The starting design is a helical minibinder of 84 residues, set against an SRPBCC family protein from Oceanobacillus.

Target sequence: MVKCHHEVKLNTKSIRVWEFIEDWSNWVEIVPGYQEHQIVSNEESIWKIHGEVGTFKKDTHIHVRILEIKAPSSILFTVDALNEQCLGKGSLHVKSFNQNDTIMSGNMELTIKGWKGTMVYPIVKQLLPKILEDFMEKISTKIEKPSKLQRSMRVNIPI

Starting design: NPKKVDLDKMSARQLGIYAGMQDVNILLSYELGEPIEVPFEENYGELSEEELGRRPARNYIKVLKKSKSPKAKEYIKYLEEQLQ

Backbone model:
């Protein structure tokens, strides 16, 4: 089993961060290799993920299930690629840092069963934290997507 | 047009092992930034789960020894530890 954790600080109120992440249509396309998804129910979806490395290509279907939503602070979910013997759990947490800033934290666990799991463990151990970090940084950027004012102040502030 | 691997001749167990080896080959190639491919052997379908953890790993070590990458050396050490 591989586990990882990542935190980002956002210059945005926690309720705004929560409103963004609870509507998953706001961020599904950020998932690496995302092609499409099918909503099965309020708590379940099937995602098609495409991977390419050199001449190698693979499409995988991932079953995502929401286990728990505790508004306005946390979402817990599972990911399941049964044809790959791959099981995962994840969570996103939202916590006020102060009145105007938020800490968003993410956790992921991944298990690949059998002899393949043993073979790929060192790779997945290095790769999964990078995937989680990249995903959370992209979500953070999308939430803080520049309004014209915020970006301009960062570029034009005289020092 | 030479024929590729004939998947229609494989048992369900052979196909599962073959697919798993393609996944390992893809992930290693990605991590190392170079092509890594260990071929499937038809007799892998006859191996116990214990031997599946050992026999393909020996072949991966052999292929990885051709790489100059420091990451390949780390994987060789890991696989050798699993074989002990």
């Amino acid at each position: 089993m591989v586990k990882c954790h990542h935190e980002v600080k956002l210059n945005t109120k926690s309720i705004r961060v929560w409103e963004f992440i609870e509507d998953w249509s706001n961020w599904v396309e950020i998932v690496p290799g995302y092609q499409e998804h099918q909503i099965v129910s309020n708590e379940e979806s099937i995602w098609k993920i495409h991977g390419e490395v050199g001449t190698f290509k693979k499409d995988t279907h991932i079953h995502v299930r929401i286990l728990e939503i505790k508004a306005p602070s946390s979402i817990l979910f599972t990911v399941d690629a049964l044809n790959e013997q791959c099981l995962g759990k994840g969570s996103l947490h939202v916590k006020s840092f102060n009145q105007n800033d938020t800490i968003m934290s993410g956790n992921m666990e991944l298990t690949i069963k059998g002899w393949k799991g043993t073979m790929v463990y060192p790779i997945v151990k290095q790769l999964l934290p990078k995937i989680l970090e990249d995903f959370m940084e992209k979500i953070s950027t999308k939430i803080e997507k520049p309004s014209k004012l915020q970006r301009s102040m960062r570029v034009n502030i005289p020092i | 047009n030479p024929k590729k691997v004939d998947l229609d001749k494989m048992s369900a167990r052979q196909l599962g092992i073959y697919a798993g080896m393609q996944d390992v080959n893809i992930l290693l190639s990605y991590e190392l930034g170079e092509p890594i491919e260990v071929p499937f052997e038809e007799n892998y379908g006859e191996l116990s789960e214990e031997e599946l953890g050992r026999r393909p790993a020996r072949n991966y070590i052999k292929v990885l020894k051709k790489s100059k990458s420091p990451k390949a050396k780390e994987y060789i050490k890991y696989l050798e530890e699993q074989l002990q």

Binder helices 1, 3 and 4 gather around a largely hydrophobic helical stretch of the target, from W115 to L127. Helix 1 also reaches the target's strand residues V53, F56 and K58. All structures and effects on binding described here are computed, so they may be mistaken.

## Variant 1

How do the binder substitutions D23→K and Y60→R fare?

Prediction: The variant ranks much worse and has no reliable pose. D23, in helix 1, forms salt bridges with target K58 and K116, which a lysine would probably repel. Arginine also puts charge where Y60, in helix 3, rests on target M119.

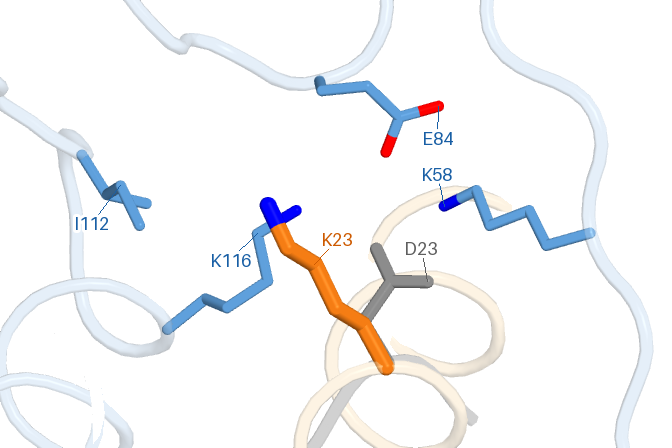
D23→K overlaid on the parent's pose near target K58, E84 and K116, with the old side chain gray, the new one orange and target residues blue. The close-ups each come from a single predicted structure, whose polar contacts are dashed; the text follows the consensus of the predictions, so the two can differ.

## Variant 2

What follows from L28→Y with Y78→F?

Prediction: The calculation strongly disfavors the pair. Y28, in helix 1, keeps leucine's contact with target I123 and adds a hydrogen bond to the target's M119 backbone. F78, in helix 4, still touches target P122 but lacks the hydroxyl that bonds to the T118 backbone, a loss that may outweigh the gain.

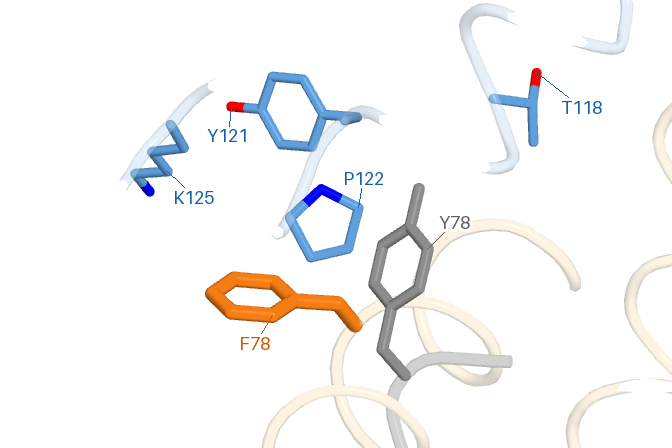
Y78→F beside target T118, Y121 and P122.

## Variant 3

Can the binder accept D23→Y and L79→S?

Prediction: These are expected to be very damaging, and the binder cannot be placed with confidence. Tyrosine cannot reproduce D23's salt bridges, while a small polar serine is a poor stand-in for L79, in helix 4, against target M119.

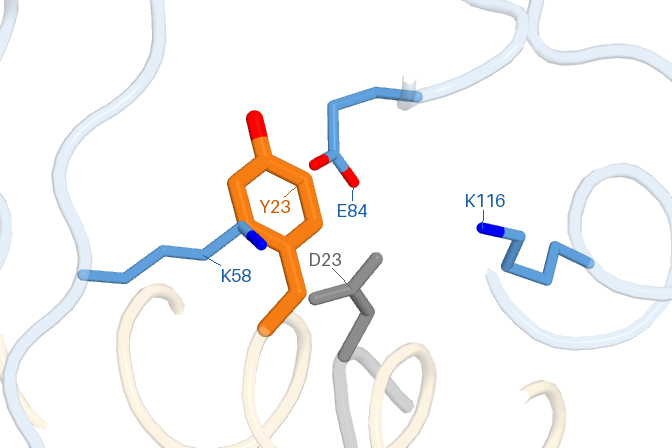
D23→Y near target K58, E84 and K116.

## Variant 4

Where do Y60→L and Y75→H leave the design?

Prediction: It ranks far worse. L60 still meets target M119. H75, in helix 4, retains contact with target P122 and I123 and bonds to the M119 backbone. However, binder Y78 loses its hydrogen bond and L79 its packing, suggesting that helix 4 sits differently.

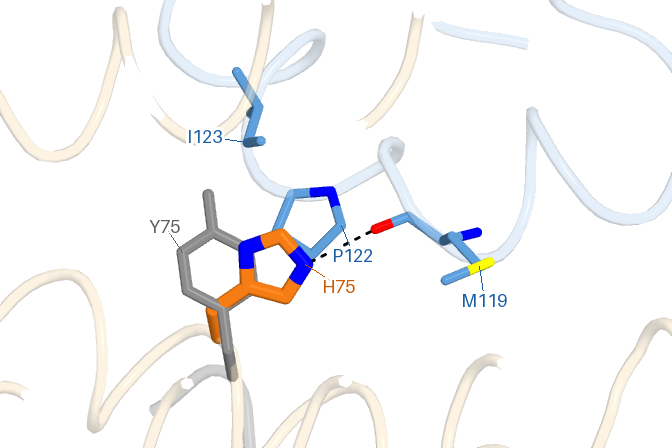
Y75→H against target M119, P122 and I123.

## Variant 5

What is the effect of V24→E plus Y75→W?

Prediction: Modelled binding is much worse, with no dependable pose. V24, in helix 1, nestles against target M119 and V120, where a charge would probably be costly. Tryptophan may also be too bulky for Y75's place on target P122 and I123.

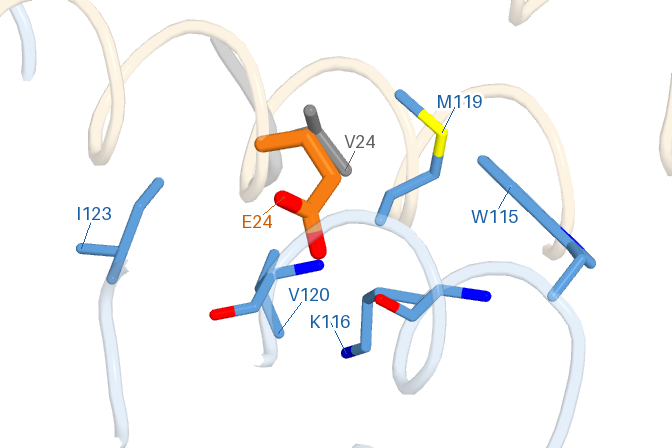
V24→E overlaid on the parent's pose near target K116, M119 and V120.

## Variant 6

How does M21→I with L52→F compare?

Prediction: The variant ranks worse. Position 21 in helix 1 and position 52 in helix 3 touch target W115 both before and after. Binder L27 loses contact with target I123, but other contacts appear, so the cause is unclear.

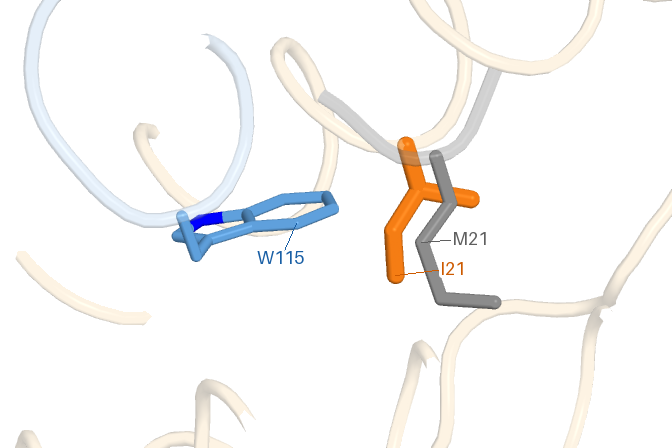
M21→I next to target W115.

## Variant 7

What happens with E31→D and L79→M?

Prediction: The pair is strongly disfavored by the calculation. D31, in helix 1, keeps glutamate's contact with target I123 and adds L127, while M79 stays on target M119. The contacts do not account for so large a drop.

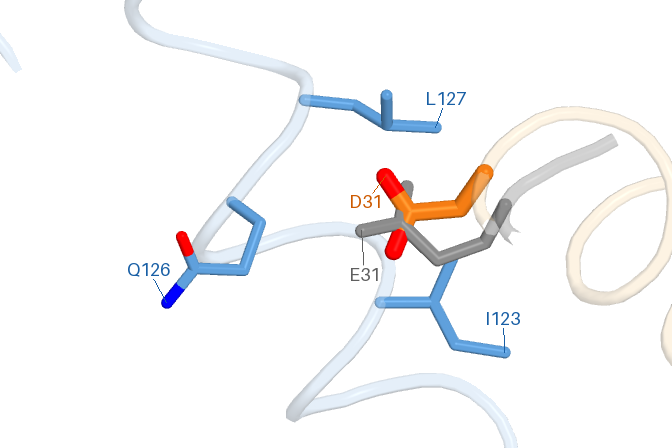
E31→D near target I123, Q126 and L127.

## Variant 8

Does the interface accommodate V24→L and Y75→K?

Prediction: The variant is predicted to bind far worse, and its placement is uncertain. Leucine may crowd valine's spot by target M119 and V120. Lysine trades the ring lying on target P122 and I123 for a flexible, charged chain.

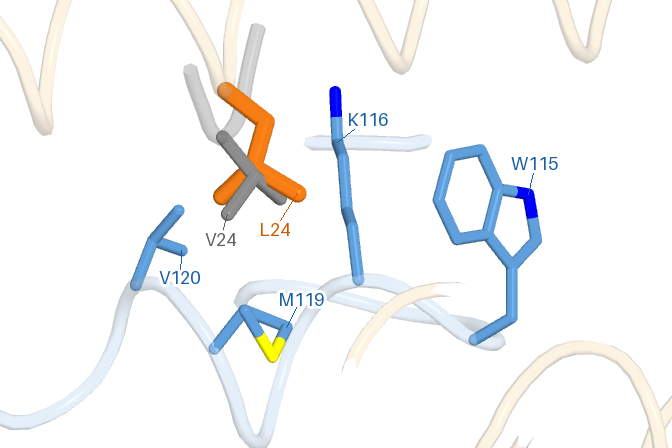
V24→L among target W115, K116, M119 and V120.

## Variant 9

How are Y75→F and Q82→S received?

Prediction: The calculation disfavors them. F75 preserves the packing on target P122 and I123, but serine, in helix 4, seems too short to keep Q82's contact with target T118. Binder L27 also slips off target I123.

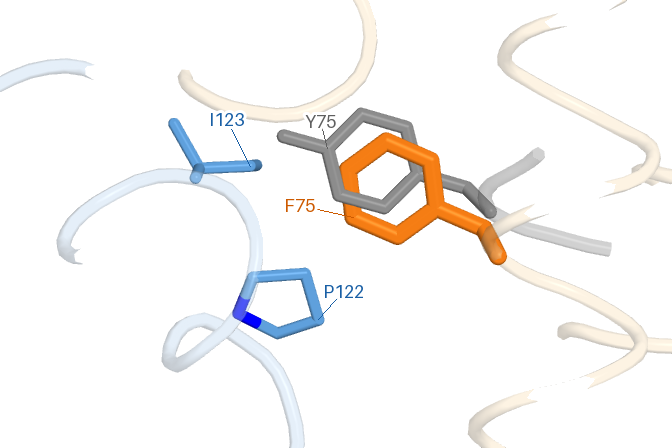
Y75→F against target P122 and I123.

## Variant 10

What if Y75→F is paired with Y78→F?

Prediction: This ranks much worse and yields no trustworthy pose. Both rings remain, but Y78's hydrogen bond to the target's T118 backbone becomes impossible. Since variant 9 also carries F75 and suffers less, the Y78 hydroxyl is a plausible anchor.

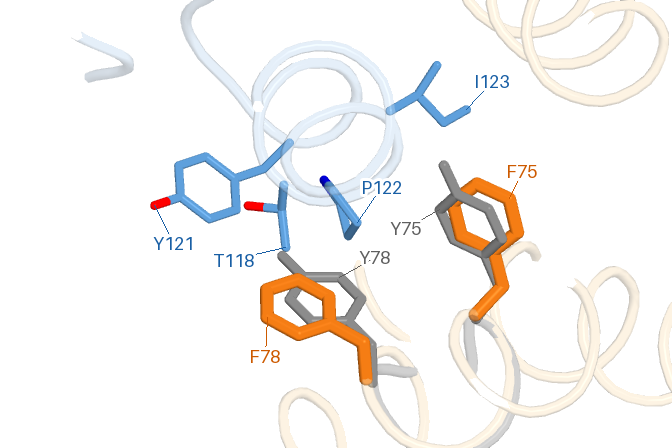
Y75→F and Y78→F overlaid on the parent's pose near target T118, P122 and I123.

## Variant 11

What do M21→L and V24→S do?

Prediction: They are predicted to be highly damaging, leaving the pose unresolved. Leucine stays hydrophobic where M21 meets target W115, whereas serine offers target M119 and V120 less nonpolar surface than valine. Either could contribute.

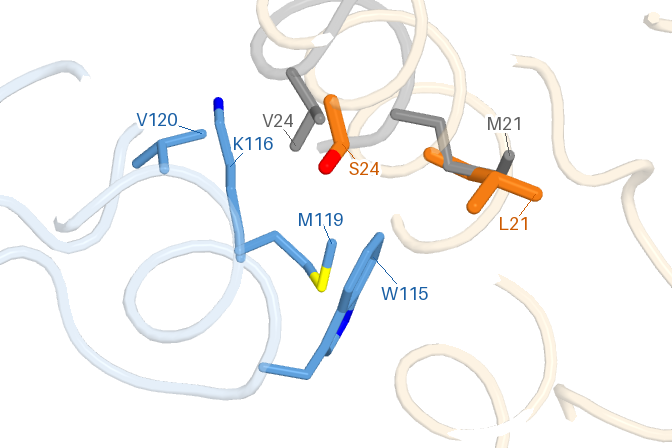
M21→L and V24→S near target W115, M119 and V120.

## Variant 12

How does the design respond to G20→S and M21→K?

Prediction: It ranks worse. In helix 1, S20 presses against target W115 and K116, which glycine only grazes. K21 still lies on target W115, but its positive charge may be unwelcome so near target K116.

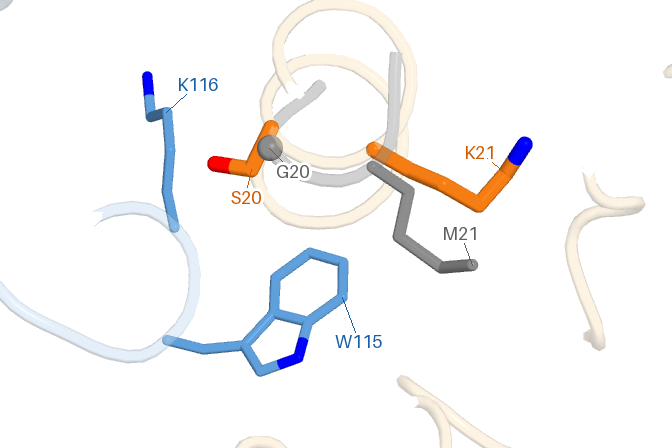
G20→S and M21→K beside target W115 and K116.

## Variant 13

What comes of E31→Q with Y78→G?

Prediction: Binding is computed to be worse. Q31 exchanges packing on target I123 for a hydrogen bond to Q126. Glycine gives up Y78's bond to target T118 and nearly all contact with P122. Why this costs less than the variants with F78 is unclear.

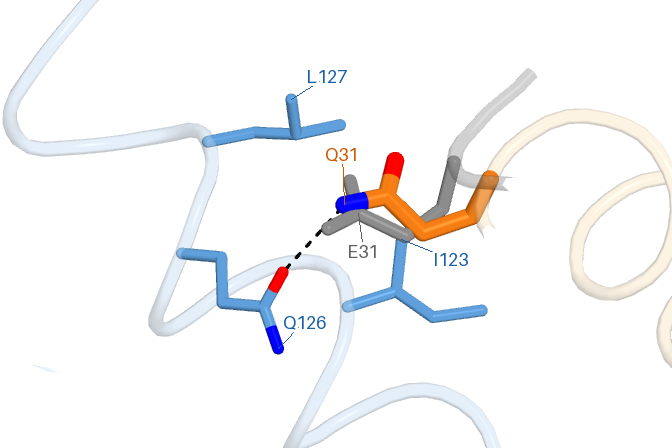
E31→Q near target I123, Q126 and L127.

## Variant 14

Where does L28→A with L79→K rank?

Prediction: It ranks far worse, without a credible pose. Alanine shrinks the side chain covering target I123, and lysine brings charge to target M119. Both probably weaken hydrophobic packing.

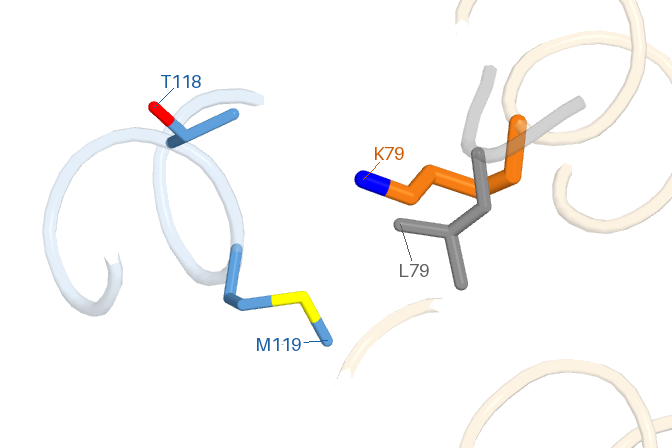
L79→K overlaid on the parent's pose near target T118 and M119.

## Variant 15

How do V24→M and Y30→F affect the design?

Prediction: The calculation strongly disfavors them and finds no convincing pose. Methionine may be too long for valine's place by target M119 and V120. Y30, in helix 1, lies on target V53 and L127, and the effect of losing its hydroxyl cannot be separated out.

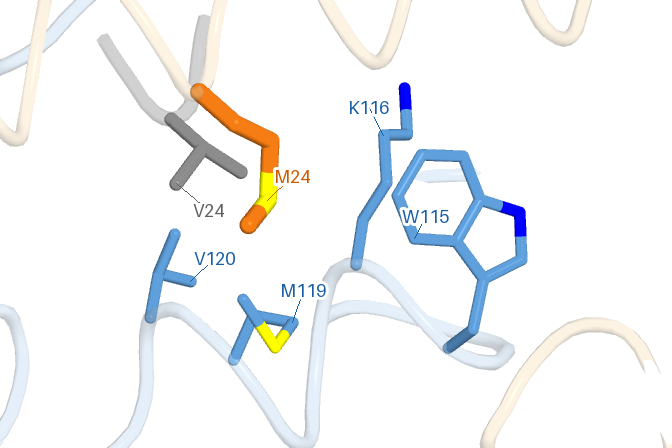
V24→M among target W115, K116, M119 and V120.

## Variant 16

What results from I26→D and L28→F?

Prediction: The variant ranks better and becomes the parent sequence. I26, in helix 1, touches target V53 and F56; aspartate keeps F56 and forms a hydrogen bond with the target's loop residue T55. F28 stays on target I123 with a larger nonpolar face, and binder D23 and L27 both gain contact with target F56. The new bond and fuller packing may each help.

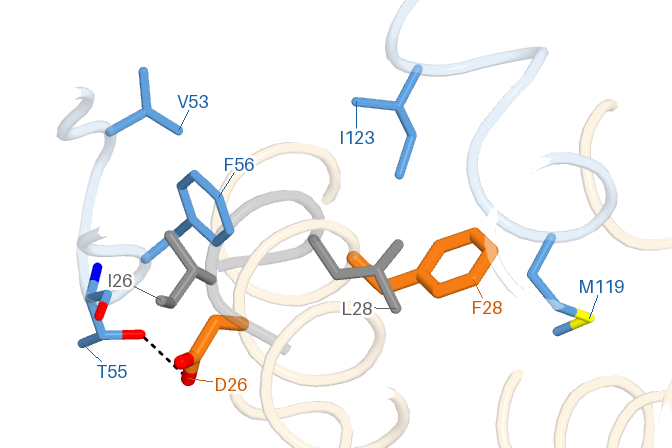
I26→D and L28→F with target T55, F56 and I123.

## Variant 17

On this parent sequence, how do L27→F and Y60→P fare?

Prediction: They are expected to be severely damaging, and no reliable pose emerges. L27, in helix 1, fits among target F56, V120 and I123, where a ring may lack room. Proline removes Y60's ring from target M119 and could distort helix 3.

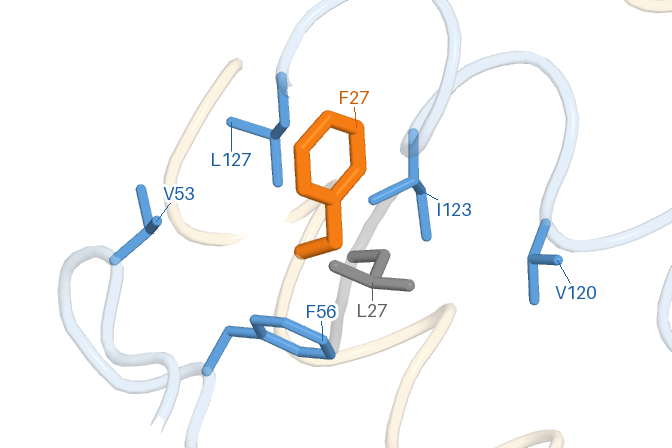
L27→F among target F56, V120 and I123.

## Variant 18

What is the outcome of P56→L and A57→M?

Prediction: The pair is predicted to be advantageous and is carried forward. In helix 3, binder P56 makes no lasting target contact and A57 only brushes target M119. Now L56 rests on target W115 and M57 on M119, so added hydrophobic coverage probably helps. Binder F28 also reaches target M119 and Y75 bonds to its backbone, although V24 trades target V120 for K116.

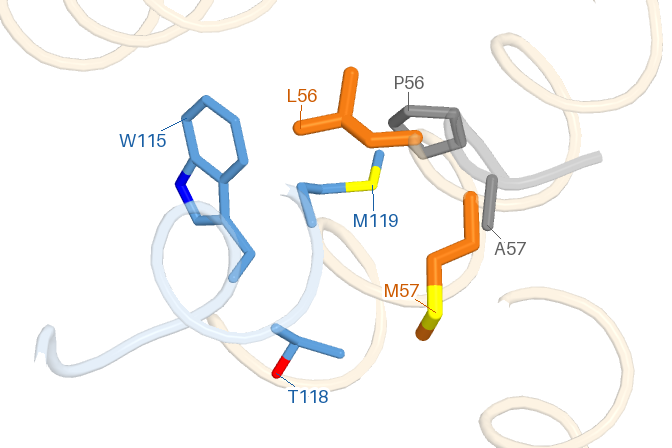
P56→L and A57→M near target W115, T118 and M119.

## What the predictions favor

The best design is variant 18, carrying I26→D, L28→F, P56→L and A57→M. It ranks far better than the start, and its interface is predicted with confidence.

Final design: NPKKVDLDKMSARQLGIYAGMQDVNDLFSYELGEPIEVPFEENYGELSEEELGRRLMRNYIKVLKKSKSPKAKEYIKYLEEQLQ

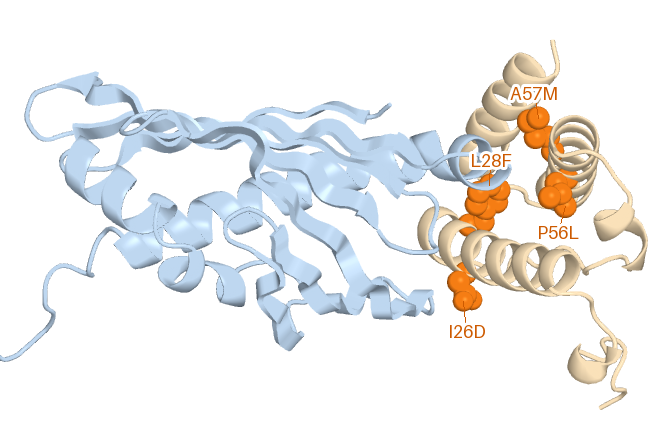
The final complex, with the target pale blue, the binder pale orange and the changed side chains as orange spheres.

Because substitutions come in pairs, preferences at single positions are inferences. The predictions favor hydrophobic coverage of the target's helical stretch: binder M21, L52 and L56 on W115, and binder V24, F28, M57 and Y60 around M119. Binder L27 and Y30 extend this packing to target F56, V120, V53 and L127.

The favored polar groups have specific partners. Binder D23 pairs with target K58 and K116, D26 bonds to target T55, and the tyrosines at 75 and 78 bond to the target backbone while covering P122. Binder E31 and Q82 add contacts with target I123 and T118.

The calculations argue against removing the acid at 23, replacing the compact valine at 24 or either helix 4 tyrosine, and putting charged or small polar side chains against target M119. An extra contact alone does not ensure a better rank.